# Shaping a nanobody interface against a DUF7668 domain

The target is a DUF7668 domain-containing protein from an unclassified Pseudoxanthomonas, and the binder is a nanobody.

Target sequence, possibly one domain of the protein: MTQPDDIVPVQRNEDREQVVPSAWRPTIAAIVAAFRDGDFALERGIADVSLRASIDGAWLSDNVAAYGGTLDTLPPETWWTSVYVWMGEWWEVLVDLFTVEEGRSDLVLFLRVRERASKYEFEVTSLHVP

Starting nanobody: QVQLVESGGGVVQPGRSLRLSCAASGSTSNILFMGWYRQAPGKQRELVASIDVVIDDPNYADSVKGRFTISRDNSKNTMYLQMNSLKPEDTAVYYCYAYEYNPGASRRDRLKKYWGQGTQVTVSS

Predicted complex (target, then binder):
């Protein structure tokens, strides 16, 4: 069992994928909860979160439907396998998703995270089986 | 394995253009991201332009927006960087970069990363 005070810091490591920082986990969980509730366009709004301009909610929804199953909330287990890496201007984040039917799925949520004015902005770029 | 080979570098006067090419060979079907980085002497390597392969979506550093264009030719597994209105501050070694998804790898090896050997671009009068 993970110790209750384990904090994973944000780091700019271009060479290795690392465990997703603790500070980002509530926002990422909120994104997945919105998708679970059918809000793939994030129309209800989440602070500092957007979709990449080149994608839309319908495309994300279609990818989940094509996979099959029902997205679940993110359990703590996702943080054992989900990773991030520094790309020079943003972090690429890969989050393993879960379905009600199977638990851990083959679906991955792709995010870009940028540091702006002492806070983090999250941009959804894809949700698919890579 | 993926191998990346850059070409197209050279010496040009300010205001001129160059086109860089990055040919990818080997098992390229799982590449998720390709990009160009550059490093000038005494400076940290910086991202210049990239393209998300899945969503065919380019990204540009602010210093090159409007001057540089990234593109891909999937039939040739080749990425291009068209560099217009070159300035002396664009002088650097330019590196091709790609990553692919590696399913079933450990947490720390989910992305397999590839770098080219670099091509020199020099902008001087």
């Amino acid at each position: 069992m993970t110790q209750p005070d384990d904090i994973v810091p944000v780091q700019r490591n271009e060479d290795r994928e690392q465990v997703v920082p603790s500070a980002w986990r509530p926002t990422i969980a909120a994104i997945v909860a919105a998708f679970r509730d059918g809000d793939f366009a994030l129309e209800r709004g989440i602070a500092d979160v957007s979709l990449r301009a080149s994608i839309d909610g319908a495309w994300l929804s279609d990818n989940v439907a094509a996979y099959g199953g029902t997205l679940d909330t993110l359990p703590p287990e996702t943080w054992w396998t989900s990773v991030y890496v520094w790309m020079g201007e943003w972090w690429e984040v890969l989050v393993d998703l879960f379905t009600v039917e199977e638990g851990r799925s083959d679906l991955v949520l792709f995010l870009r995270v940028r540091e702006r004015a002492s806070k983090y902005e999250f941009e959804v770029t894809s949700l698919h089986v890579p | 394995q993926v191998q990346l080979v850059e070409s197209g570098g050279g010496v040009v006067q300010p205001g001129r253009s160059l086109r860089l090419s990055c040919a990818a060979s080997g098992s390229t079907s799982n590449i998720l991201f390709m990009g160009w980085y550059r490093q000038a002497p005494g400076k940290q390597r910086e991202l210049v332009a990239s393209i998300d392969v899945v969503i065919d979506d380019p990204n540009y550093a602010d210093s090159v927006k409007g001057r540089f264009t990234i593109s891909r030719d999937n039939s040739k597994n080749t990425m291009y960087l068209q560099m217009n209105s070159l300035k002396p501050e664009d002088t650097a070694v330019y590196y091709c970069y790609a990553y692919e998804y590696n399913p079933g790898a450990s947490r720390r090896d989910r992305l397999k990363k590839y770098w080219g050997q670099g091509t020199q671009v020099t902008v001087s009068s």

The site spans the target's β-strands and neighbouring loops and helices. Initially, CDR1 and the framework lie against target Met87, Trp90 and Phe110, CDR2 meets target Arg52, Arg112 and Arg114, and CDR3 reaches target Glu17, Leu94 and Asp96. Numbering is sequential along each chain and follows no antibody scheme.

None of these nanobodies has been made or assayed, and all structures and outcomes are computed. Every mutation is in the binder, and each mutant is built from and compared with the reference, the best design so far.

## CDR3 and the Met87 surface

The first mutant, combining Tyr97→Asp, Tyr101→His and Arg110→Lys, is predicted to be beneficial and becomes the reference. Lys110 keeps the arginine's salt bridge to target Asp96, while a hydrogen bond to target Thr81 gives way to one from its backbone to target Glu17. Asp97 loses contact with target Met87, and His101 retains target Pro130 but not Leu94. Elsewhere, binder Ser50 gains contact with target Trp90. No single mutation can take the credit.

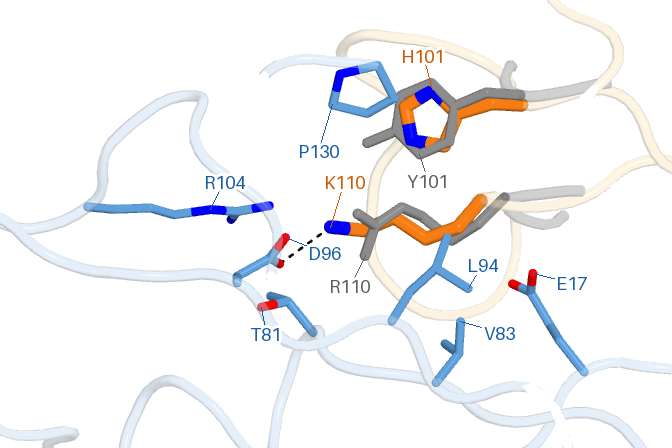
Arg110→Lys and Tyr101→His near target Glu17, Asp96 and Pro130, with old side chains gray, new ones orange and target residues blue. Each close-up shows one of several predicted models, with close polar atoms joined by dashes; a bond that most other predictions lack is treated as absent in the text.

Tyr99→Phe with Leu111→Met is predicted to be strongly deleterious. Phe99 still rests on target Val85 and Met87 but, lacking the hydroxyl, loses the hydrogen bond to the backbone of target Glu14. Met111 stays against target Leu94 and shifts from Val85 toward Val83. CDR2 also loses contacts, so the cost may extend beyond the mutated positions.

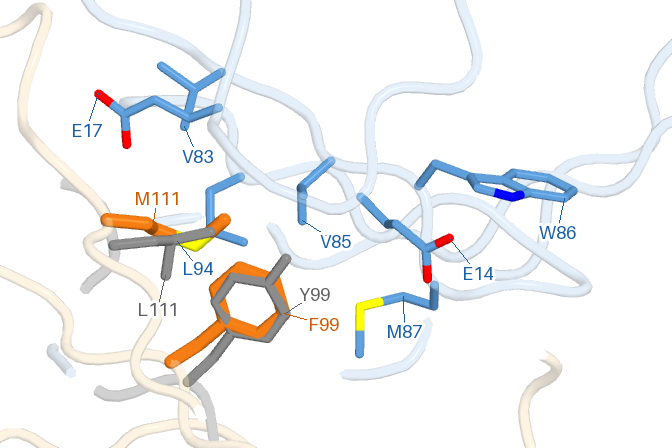
Tyr99→Phe and Leu111→Met beside target Glu14, Val85, Met87 and Leu94.

For Phe33→Asp with Ile55→Leu, the predicted effect is very harmful. In the reference, Phe33 lies against target Met87 and Glu92, and binder Ile55 against the target's Ile55, Trp59 and Thr125. The mutant cannot be placed reliably, so its contacts are unknown. Replacing an aromatic ring with a carboxylate near target Glu92 is a plausible cause.

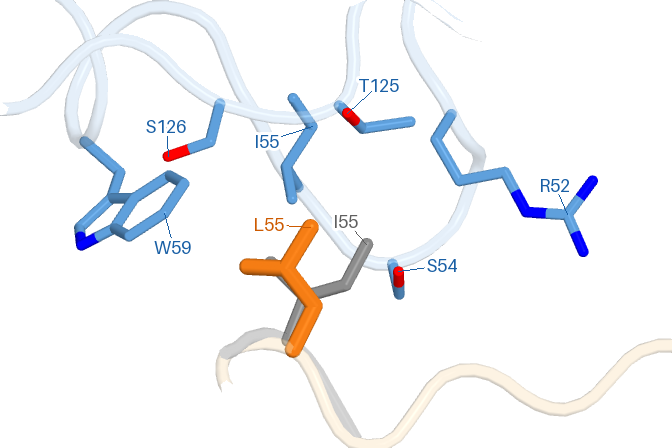
Ile55→Leu near target Ile55, Trp59 and Thr125, with the mutant superimposed on the reference pose.

His101→Tyr together with Ala105→Gly is predicted to be helpful, and both are carried forward. The restored tyrosine touches target Leu94 as well as Pro130, whereas histidine reaches only the proline. Position 105 has no persistent target contact before or after. Better coverage of this nonpolar patch may explain the gain, although glycine could contribute through loop flexibility.

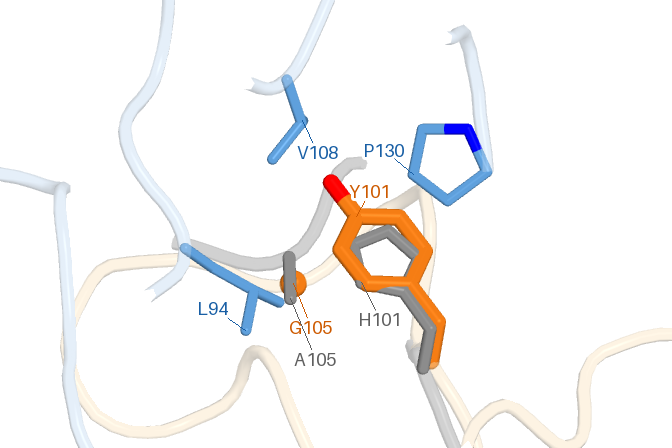
His101→Tyr and Ala105→Gly, with target Leu94, Val108 and Pro130.

A mutant carrying Phe33→Leu and Pro58→Lys is predicted to be deleterious. Leucine preserves the contacts with target Met87 and Glu92, and position 58 only grazes target Arg52 in either form. Framework contacts from Leu47 to target Gly88 and from Asp62 to target Glu89 disappear. The flat ring or the rigid proline may help seat the binder.

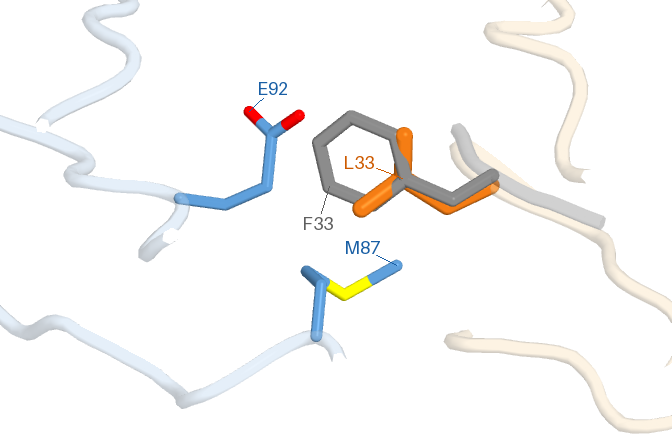
Phe33→Leu beside target Met87 and Glu92.

## The surface around Glu17, Thr81 and Asp96

Together, Asn59→Gly, Arg107→Asn and Leu111→Ile are predicted to be neutral, and the reference stays. Glycine gives up hydrogen bonds to target Arg52, Arg112 and Arg114. Asn107 still bonds to the backbone of target Trp80, while Ile111 keeps target Leu94 and adds Val83. Either the lost bonds are worth little or the new packing offsets them.

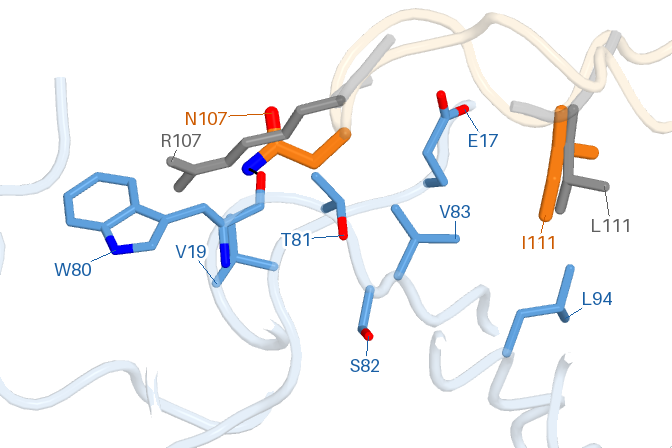
Arg107→Asn and Leu111→Ile among target Val19, Trp80, Val83 and Leu94.

The combination of Tyr101→Val, Arg107→Ser and Lys110→Leu is predicted to be severely harmful. Valine falls short of target Leu94, and leucine cannot replace the lysine's salt bridge to target Asp96. The loop rearranges: Ser107 now bonds to that aspartate, and binder residues 109 to 111 lose their backbone hydrogen bonds to target Glu17. Lys110 may therefore help hold CDR3 in position.

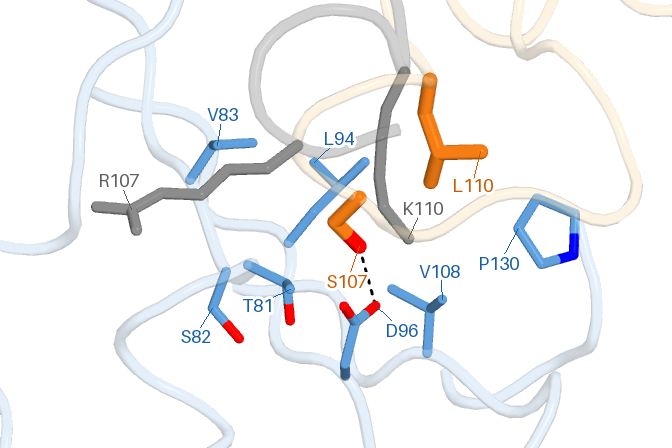
Arg107→Ser and Lys110→Leu near target Thr81, Leu94 and Asp96, with the reference binder superimposed on the new pose.

Introducing Tyr101→Phe, Ser106→Glu and Leu111→Tyr is predicted to be highly deleterious. Phe101 touches target Pro130 but loses Leu94, while the bulkier Tyr111 lies against target Glu17, Val83 and Leu94. Ser106 brushes target Glu17, whereas Glu106 finds no lasting partner. Charge repulsion or altered packing around the target leucine could each contribute.

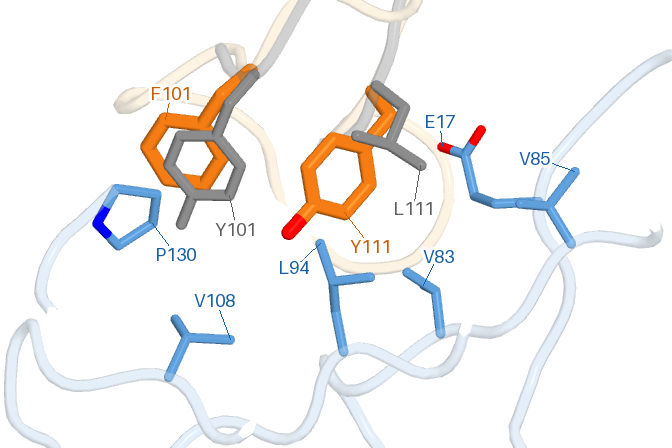
Tyr101→Phe and Leu111→Tyr with target Glu17, Val83, Leu94 and Pro130.

## The surroundings of Trp90 and Glu92

Asp52→Gly paired with Ser106→Gly is predicted to be harmful. Removing binder Asp52 relieves a close approach to the like charge of target Glu92 but sacrifices a salt bridge to target Arg112. Position 106 loses only a glancing contact with target Glu17. The missing bridge, or the added flexibility of the glycines, may be responsible.

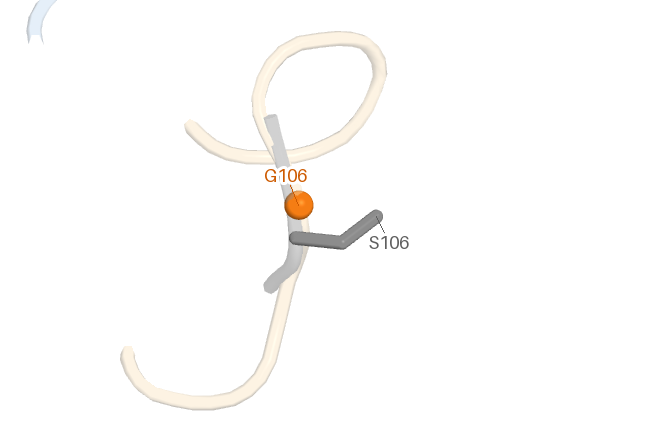
Ser106→Gly, with no target residue near enough to be drawn.

With Ser50→Asp and Arg108→Tyr, the predicted effect is deleterious. Asp50 remains against target Trp90 but brings negative charge close to target Glu92. Position 108 keeps its hydrogen bond to target Glu17, made through the binder backbone. Repulsion at position 50 is a reasonable inference, though the pair does not isolate it.

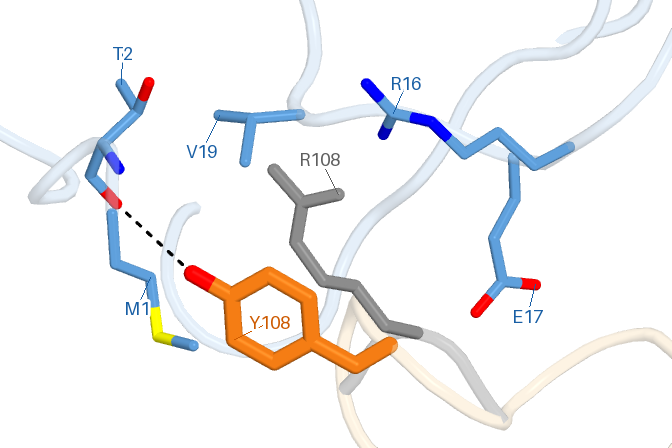
Arg108→Tyr near target Met1, Arg16, Glu17 and Val19.

Phe33→His and Asp109→Asn are jointly predicted to be very harmful. Histidine keeps target Met87 but loses Glu92, and binder Leu47, Ser50 and Ile55 part from target Gly88, Trp90 and Thr125, respectively. Asn109 preserves the backbone bond to target Glu17. This pattern suggests that a smaller, more polar ring suits position 33 poorly.

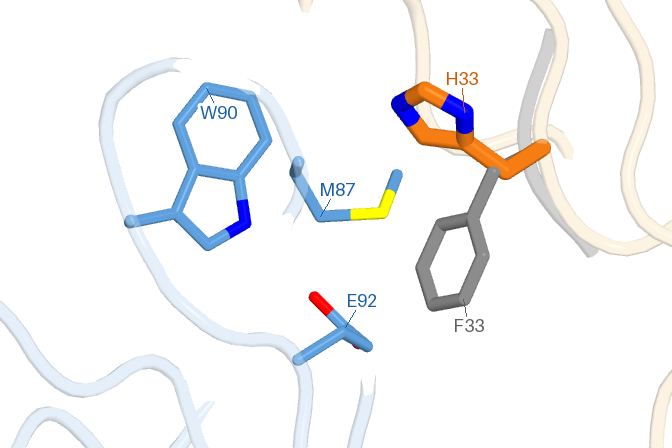
Phe33→His beside target Met87, Trp90 and Glu92.

The mutant bearing Leu32→Tyr and Asn59→Met is predicted to be strongly deleterious. Tyr32 stays on target Phe110, adding contact with target Leu94 and a hydrogen bond to target Glu92. Met59 retains target Trp90 but forfeits the hydrogen bonds to the target arginines. Since the neutral Gly59 mutant also lacks those bonds, added bulk at either position seems a likelier explanation than their loss alone.

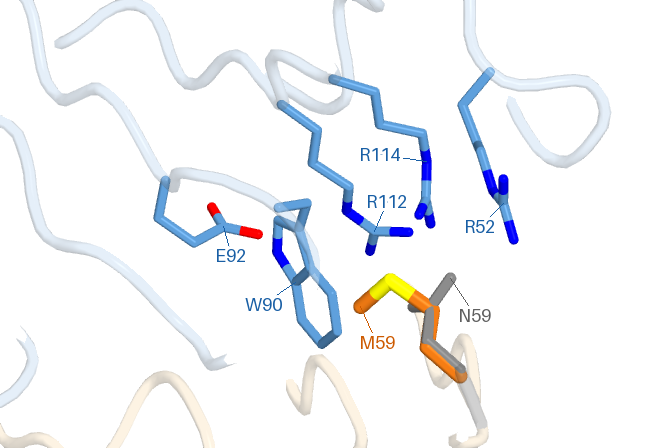
Asn59→Met among target Arg52, Trp90, Arg112 and Arg114.

## The CDR3 loop and the arginine cluster

Ser50→Ile with Arg107→Trp is predicted to be harmless but brings no clear gain and is not retained. Ile50 touches target Met87 in addition to Trp90, and Trp107 spreads from target Trp80 onto Met1, Pro4 and Val19. Binder Tyr99 meanwhile loses its bond to target Glu14, and Leu111 leaves target Leu94. These changes may cancel.

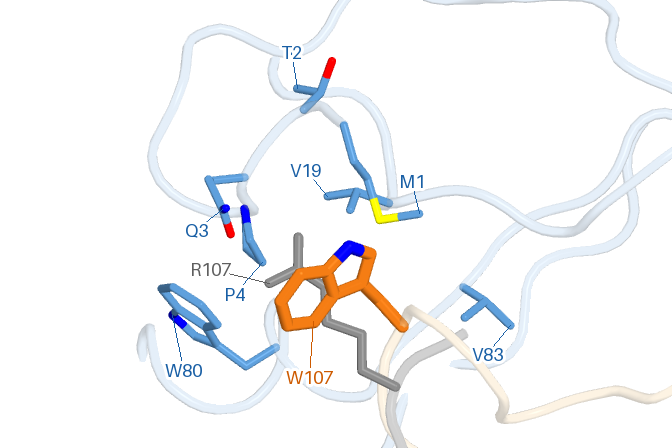
Arg107→Trp with target Met1, Pro4, Val19 and Trp80.

Combining Lys110→Trp and Leu111→Trp is predicted to be severely deleterious. Trp110 only skims the target, and the salt bridge to target Asp96 is gone. Trp111 still meets target Leu94, but binder residues 109 to 111 lose their backbone bonds to target Glu17. The Leu110 mutant shares these losses, which supports an anchoring role for the lysine.

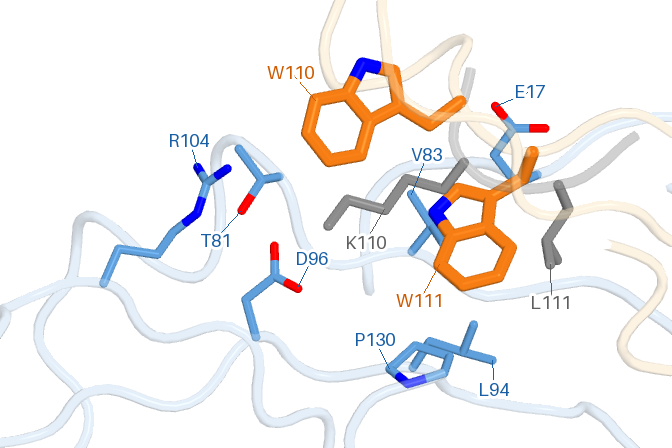
Lys110→Trp and Leu111→Trp near target Glu17, Leu94, Asp96 and Arg104.

Val54→Phe with Asn59→Asp is predicted to be beneficial, making this mutant the reference. Phe54 keeps the valine's contact with target His128 and extends to target Trp59. Binder Asp59, similar in shape to asparagine, turns the hydrogen bonds with target Arg52, Arg112 and Arg114 into salt bridges, although target Glu123 is close. Both charge complementarity and aromatic packing plausibly contribute.

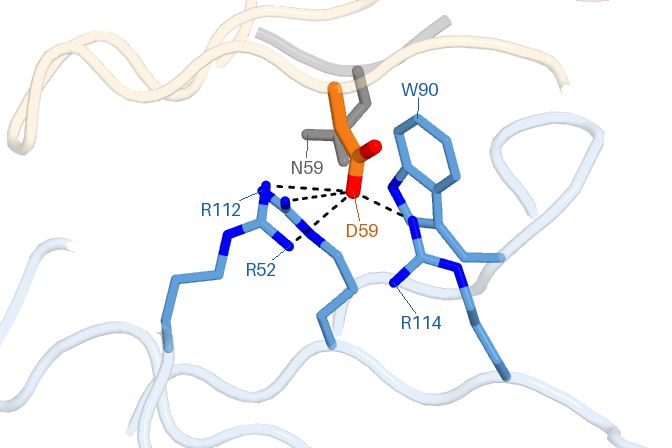
Asn59→Asp among target Arg52, Trp90, Arg112 and Arg114.

For Asp59→Pro with Lys110→Arg, the predicted result is highly harmful. Proline stays against target Trp90 but forms no salt bridges with the arginine cluster, and binder Phe54 and Asp57 lose target Trp59 and Arg112, respectively. Arg110 preserves the lysine's bonds to target Glu17, Thr81 and Asp96, so disruption of CDR2 is the more probable cause.

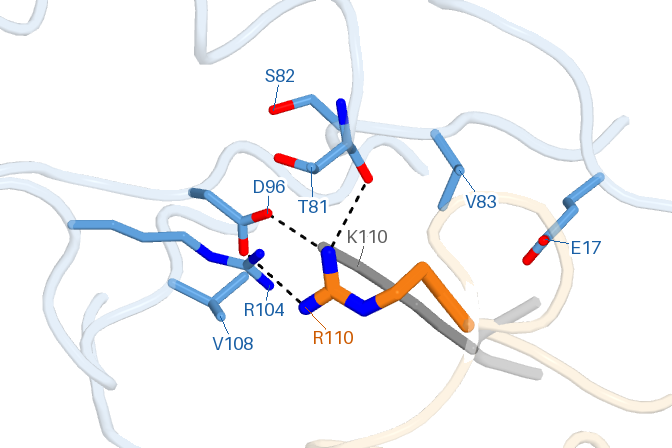
Lys110→Arg beside target Glu17, Thr81, Asp96 and Arg104.

## The interface as a whole

The best design is the reference established by Val54→Phe and Asn59→Asp. It also carries Tyr97→Asp, Ala105→Gly and Arg110→Lys, and the full set is predicted to be strongly beneficial relative to the start, with a confidently modelled interface.

Final nanobody: QVQLVESGGGVVQPGRSLRLSCAASGSTSNILFMGWYRQAPGKQRELVASIDVFIDDPDYADSVKGRFTISRDNSKNTMYLQMNSLKPEDTAVYYCDAYEYNPGGSRRDKLKKYWGQGTQVTVSS

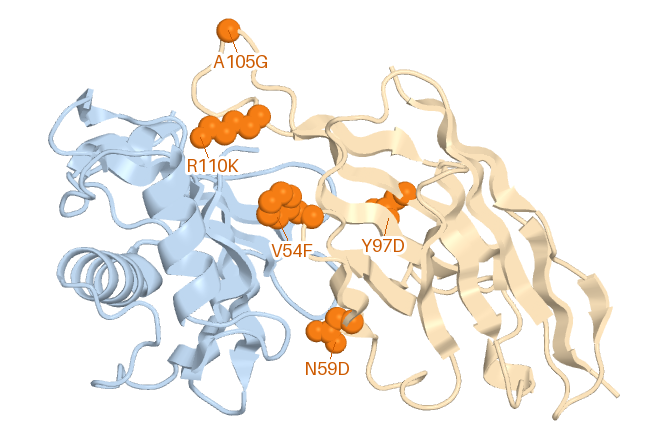
The final complex, with the target pale blue, the binder pale orange and side chains that differ from the start as orange spheres.

Because every mutant combines mutations, preferences at individual positions remain inferences. In CDR2, the predictions favor a compact acid at 59 facing the target's arginine cluster, and hydrophobic residues at 54 and 55 against target Trp59. In CDR1, they favor keeping Leu32 on target Phe110 and Phe33 on target Met87. In CDR3, they favor Tyr99 on target Val85 and Met87, Tyr101 across target Leu94 and Pro130, and a positive charge at 110, lysine in the best design, paired with target Asp96. Leucine or possibly isoleucine suits 111, while 107 appears more tolerant.

The predictions disfavor smaller or polar replacements at 33, an acid at 50 near target Glu92, methionine or proline at 59, hydrophobic residues at 110 and large aromatics at 111. Overall, they favor matching the target's charges while preserving the nonpolar packing and the CDR3 backbone's hold on target Glu17.